# Nanobody edits against the molybdopterin synthase catalytic subunit

The target was the catalytic subunit of a bacterial molybdopterin synthase.

Target sequence: MKAFEHAAEPVDLKKVGRHISADPLELPALVGRYHDPAAGAFVFFSGETRNHHANRAVQTLFYEAHESLAERLIRSIIDEAVKRHELKQAFAVHRIGEVPVGESAVVVITASAHREAAYAANQEIIHRIKTEVPIWKLERFADGTEAWSEGCRH

Starting nanobody, numbered sequentially along the chain: QVQLVESGGGVVQTGDSLMLSCTVSGHTSNILAVGWFRQTPRKQREFVAAIYISPDYEIYGNSVKGRFTVSRDNAKNMVYLRMNSLKPEDTAVYFCAVLEYGRRFSFSPSAYSYWGQGTQVTVSS

A model of the two together, with the target as the first chain:
Amino acid sequence: MKAFEHAAEPVDLKKVGRHISADPLELPALVGRYHDPAAGAFVFFSGETRNHHANRAVQTLFYEAHESLAERLIRSIIDEAVKRHELKQAFAVHRIGEVPVGESAVVVITASAHREAAYAANQEIIHRIKTEVPIWKLERFADGTEAWSEGCRH
Amino acid sequence: QVQLVESGGGVVQTGDSLMLSCTVSGHTSNILAVGWFRQTPRKQREFVAAIYISPDYEIYGNSVKGRFTVSRDNAKNMVYLRMNSLKPEDTAVYFCAVLEYGRRFSFSPSAYSYWGQGTQVTVSS
């Protein structure tokens, strides 16, 4: 017997649920994935780009991230929520790069035996992603100007 | 309330190593990360390094990457900054600071909630 099986091949993040994605979020596929026969509740949250901010027409949003830290923090946030709420399934992914109006920038999925835990965990996960994870939003307005939001308070 | 006390500063020669300690006490359950900053008289505080409590993740400023190592001992509520290959430009007052839950990582001092009083490091040629 090998002393360790720790030399496992690198995990392909696309195959095992990457938490930061440069690609569009595939909502139908995500809705279909995190069900569990022992879960009576499934909660799906999608954070989507609105067509305006501060009375200005928004053309696009652009997201930057400290990607390696963001991946690790989102995984930690999910693991803590799974333990705290006894979740059956949980997942979250945030898109980076350009996100057109009406498209999803972030998805959070929680599944649990009963609805209270799934709702509470879902809210906890998205709140911590928005407040603690180093992902910054740049708004690009129709007049060609840009402004950082949510991440520019530093 | 969180209290931080830095120690281990002193006068050393170029090329030497030095280890700083940050003792963290008080209400420590709300801590996401501990950061190290440094300040010279003519400049704003500069980010040096940080370590997250969970995940166990280390971040380094570009000017110290490869020379400095941040680490922690949870049993003692201590965070360490080991500084190798010290240069005169590393001369500064070094501070530790807390990043609380609900705050995003930042290189800016304004993201950090509680600060120590600082420890002087002087690197002579």

All structures and binding effects here were predicted computationally, not measured.

## CDR2, CDR3 and the helix around target L69

The first candidate was P55D, in the binder's CDR2, where proline packed against target R72 and L73. Our model estimated that it greatly diminished binding. No reliable pose emerged. Aspartate might have paired with R72, but a charge beside L73 was probably costly.

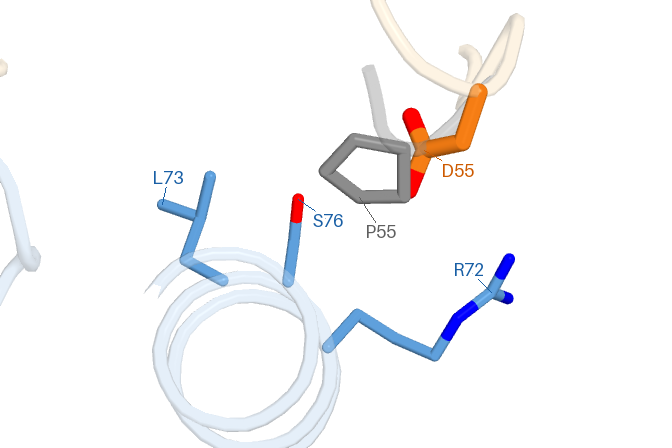
P55D laid onto the earlier pose near target R72, L73 and S76, with the old side chain gray, the new one orange and target residues blue. In every panel, a dashed line is a polar contact in that particular model; the text counts only contacts that most of the models share.

Y52E replaced a CDR2 tyrosine that rested on target L69 and L73. My guess from the prediction is that it weakened binding severely. The complex could not be placed confidently, plausibly because a carboxylate made a poor cover for two leucines.

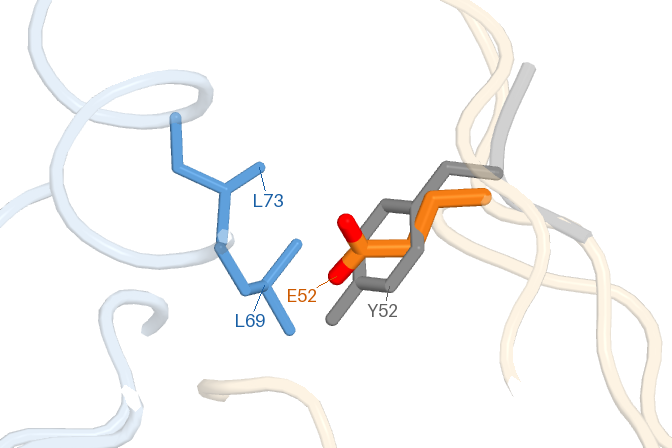
Y52E laid onto the earlier pose beside target L69 and L73.

Next came P55N with G102N, changing the proline on target R72 and L73 and a CDR3 glycine whose backbone hydrogen-bonded to target E132. I flagged the pair as probably far looser than the starting design. Without a dependable pose, I could not assign the loss to either edit.

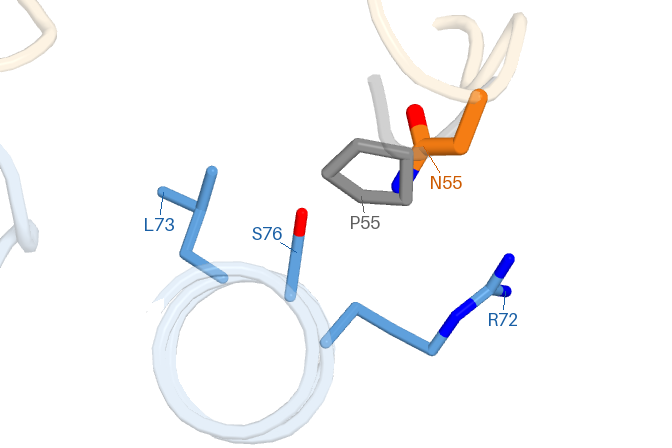
P55N laid onto the earlier pose near target R72, L73 and S76.

Y57R and S108R were tried together. Binder Y57 lay against target H66, S68 and L69 and hydrogen-bonded to S68, while S108 in CDR3 had no stable contact. The model estimated much weaker binding and found no convincing pose. Losing the ring and adding positive charge near target R72 could explain that, though S108R may have contributed.

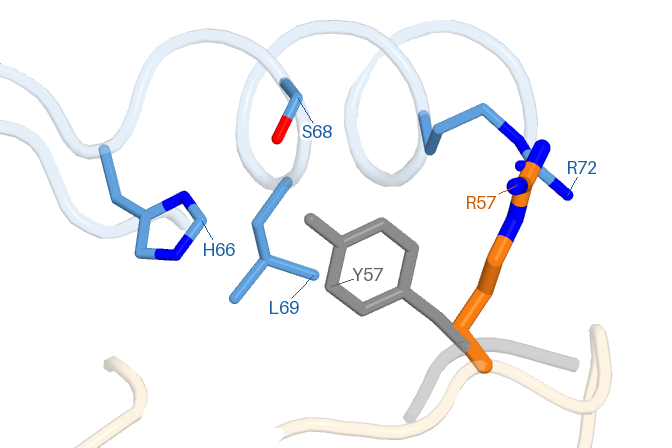
Y57R laid onto the earlier pose among target H66, S68, L69 and R72.

F105L shrank a CDR3 side chain that sat on target L69. My reading of the prediction was a large drop in binding. No trustworthy pose formed, so the contacts could not show why another hydrophobic residue fared so poorly. Nothing had yet been carried forward.

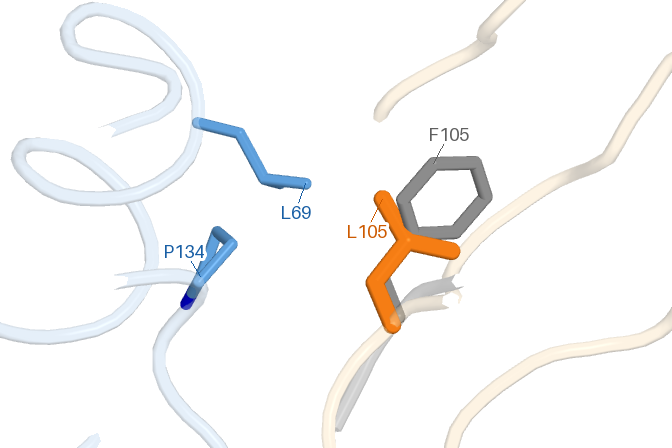
F105L laid onto the earlier pose near target L69 and P134.

Y52F and P55V edited the binder residues covering target L69, R72 and L73. This candidate came out as probably tighter and became the best design so far. F52 kept both leucine contacts, and V55 packed on R72. Binder I59 picked up target H66, while binder L32 lost its packing on E132. Dropping a hydroxyl and freeing the backbone from proline may have improved the fit, but the two edits were not separated here.

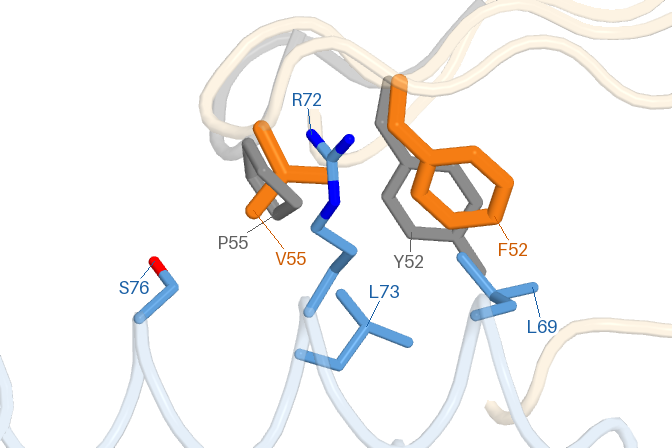
P55V and Y52F against target L69, R72, L73 and S76.

On that background, F52L, V55F and G102S changed the ring on the target leucines, the valine on target R72 and the glycine bonded to target E132. Our model estimated that binding fell sharply. It gave no reliable pose, and any of the three could have been responsible.

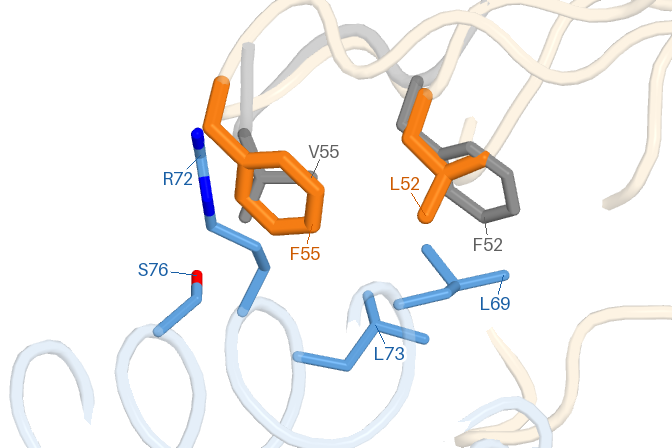
V55F and F52L laid onto the earlier pose near target L69, R72, L73 and S76.

## The interface rim and target E132

L32N and F105V paired a CDR1 position that only grazed target L73 with the phenylalanine on target L69. The prediction suggested essentially unchanged binding, and neither edit was kept. N32 still grazed L73. V105 packed on L69 and P134 and made a backbone hydrogen bond with E132, which binder Y101 also came to touch. However, binder F52 lost L73, and binder D56 and Y57 lost hydrogen bonds to R72 and S68. Gains and losses apparently cancelled. A ring at 105 was thus dispensable in this setting, though why valine was tolerated when leucine was not remained unclear.

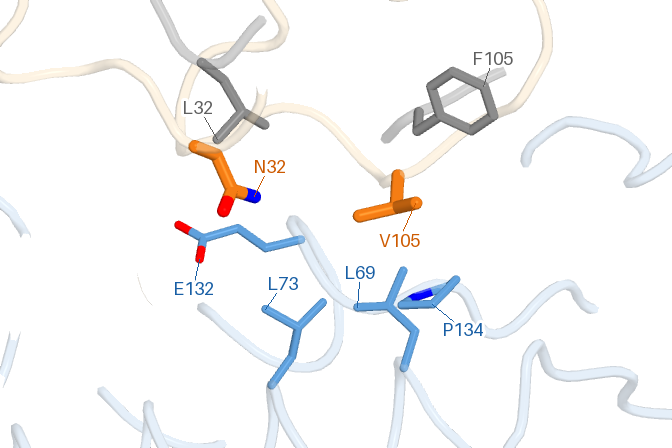
F105V and L32N with target L69, L73, E132 and P134.

S54A removed a hydroxyl from a CDR2 residue that brushed target S76 and E80. I flagged it as probably tighter than the best design so far, and it was carried forward. A54 only skimmed S76, and the backbone hydrogen bond from binder D56 to target R72 disappeared. The contacts did not explain the gain; perhaps the serine had been partly buried without a good partner.

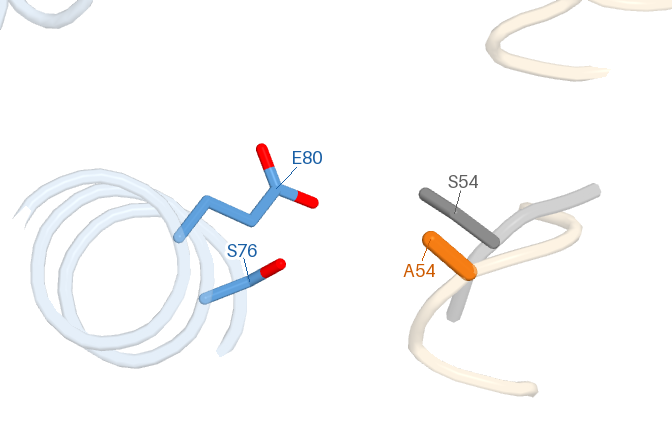
S54A beside target S76 and E80.

G102S was then tested alone, at the glycine whose backbone bonded to target E132. Our model estimated a large loss of binding, with no credible pose. Both serine and asparagine here had now appeared only in much poorer candidates, suggesting that the loop needed glycine's small size or unusual backbone angles. This edit alone might account for the earlier three-edit result, leaving F52L and V55F unjudged.

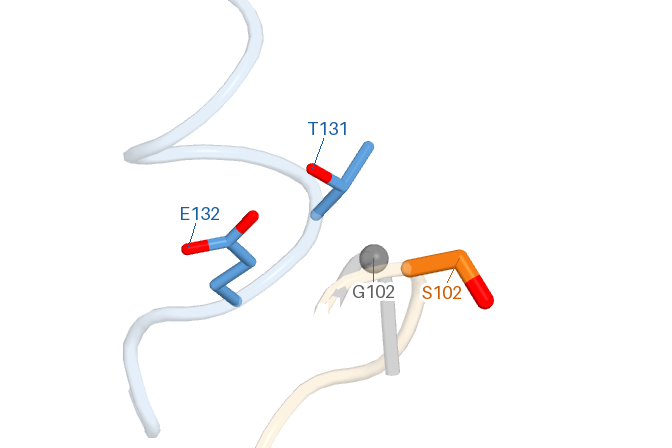
G102S laid onto the earlier pose near target T131 and E132.

L32Q revisited the CDR1 leucine that lightly touched target L73. My guess, going by the model, is that it strengthened binding, and it joined the best design so far. Q32 grazed both L73 and E132, and binder R104 gained packing on E132. Glutamine may have suited this partly polar edge, with more reach than the asparagine tried earlier.

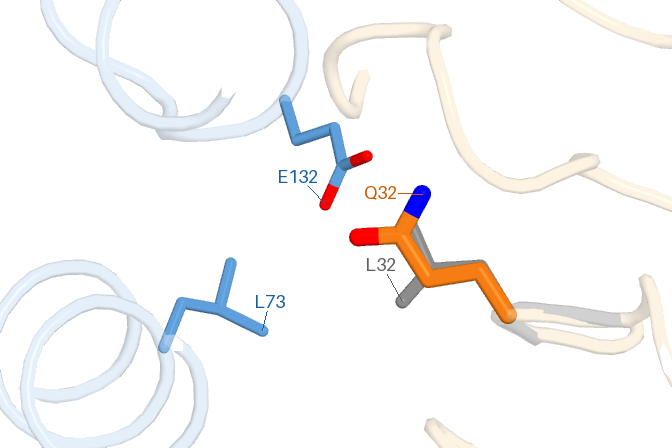
L32Q near target L73 and E132.

## CDR3 and the target segment from K130 to W136

I31V, E58I and R104K came together. Binder I31 in CDR1 and E58 in CDR2 had no persistent target contacts. R104 in CDR3 hydrogen-bonded to the backbones of target K130, T131, V133 and E150, packed on E132, V133, P134 and W136, and formed a salt bridge with E150. The trio was predicted to bind more tightly, and all three edits were kept.

K104 retained the backbone bond with T131 and the packing on E132 and V133, and it hydrogen-bonded to the backbones of I135 and E150. The salt bridge went, as did hydrogen bonds from binder V55 to R72 and Y57 to S68. V31 and I58 stayed off the target. Lysine's compact charged tip may have fitted well among backbone carbonyls, but the other edits could have helped by shaping the binder.

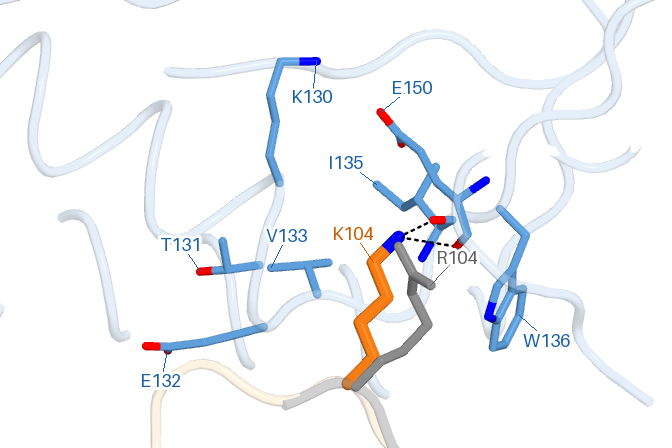
R104K, with the old binder laid onto the new pose, among target K130, T131, E132, V133, I135, W136 and E150.

Y101R replaced a CDR3 ring that packed on target E132. Our model estimated that it diminished binding, so tyrosine stayed. The pose shifted, and R101 formed a salt bridge with target E80 while sitting close to target R128. That repulsion and the lost packing probably outweighed the new charge pair.

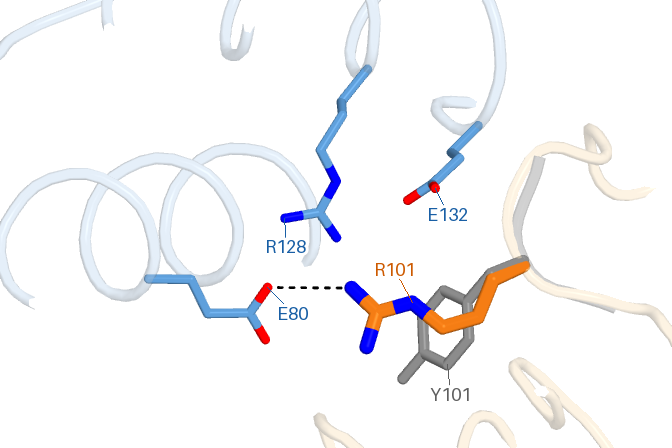
Y101R, with the old binder laid onto the new pose, near target E80, R128 and E132.

## CDR2 and target R72

Y57E changed the tyrosine then spread across target H66, S68, L69 and R72. I read the prediction as weaker binding, and the edit was dropped. E57 hydrogen-bonded to S68, packed on L69 and R72 and made a salt bridge with R72, but lost H66. Binder N74 also reached target F4. An exposed salt bridge seemingly could not replace the broad aromatic surface.

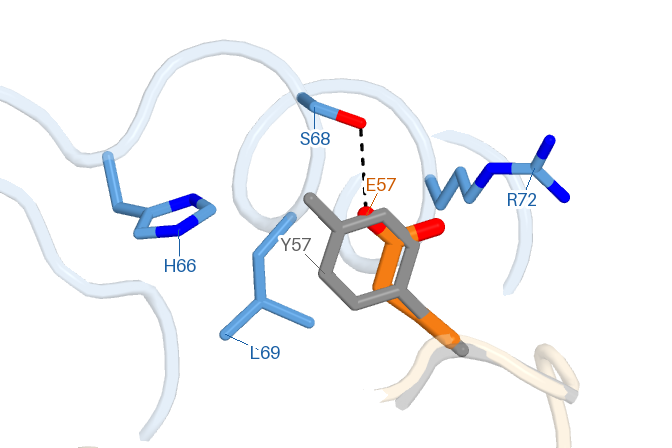
Y57E against target H66, S68, L69 and R72.

V55P restored the original proline where valine now packed on target R72 and L73. I flagged it as probably far looser than the best design so far, and valine stayed. No dependable pose remained. Since proline had been compatible with the starting pose, the edited loop may have come to rely on valine's shape or backbone freedom.

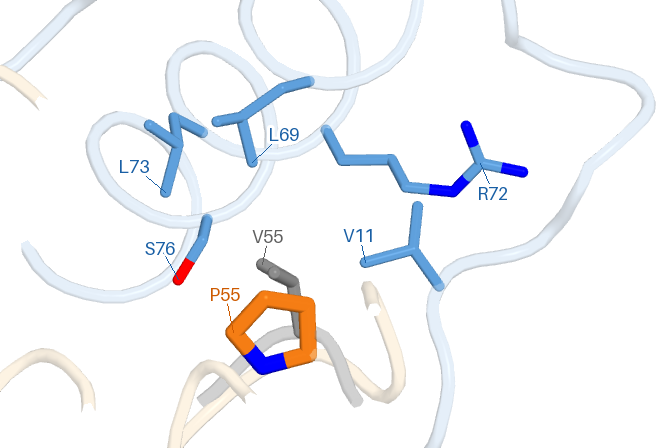
V55P laid onto the earlier pose near target L69, R72, L73 and S76.

## The whole interface

The best design overall carried I31V, L32Q, Y52F, S54A, P55V, E58I and R104K. It was predicted to bind far better than the start, with a confidently modelled interface.

Final sequence: QVQLVESGGGVVQTGDSLMLSCTVSGHTSNVQAVGWFRQTPRKQREFVAAIFIAVDYIIYGNSVKGRFTVSRDNAKNMVYLRMNSLKPEDTAVYFCAVLEYGRKFSFSPSAYSYWGQGTQVTVSS

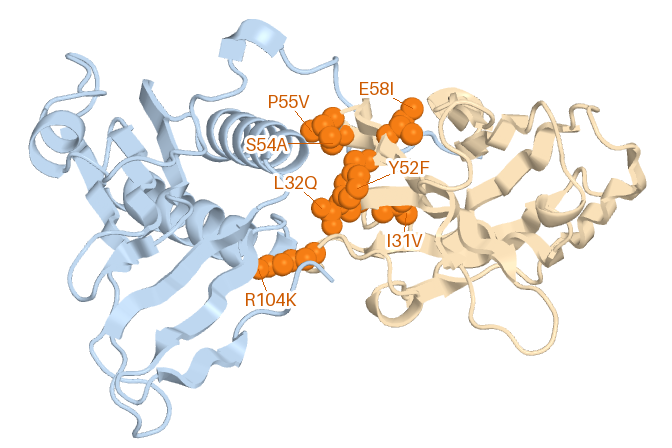
The final complex, with the target pale blue, the binder pale orange and side chains that differ from the start as orange spheres.

On the target surface formed by H66, S68, L69, R72 and L73, the predictions favored hydrophobic cover: binder F52 over the leucines, V55 against R72 and L73, Y57 as a broad ring, I59 on H66 and F105 on L69. Around target E132, they favored a ring at binder 101, glycine at 102 and a positive side chain at 104 that reached the target backbone, with lysine in the best combination. At the rim, they preferred alanine at 54 and glutamine at 32.

They disfavored acidic residues at binder 52, 55 and 57, arginine at 101, leucine at 105, an added side chain at 102 and a return to proline at 55. Trading a ring for a salt bridge lowered predicted binding at both 57 and 101.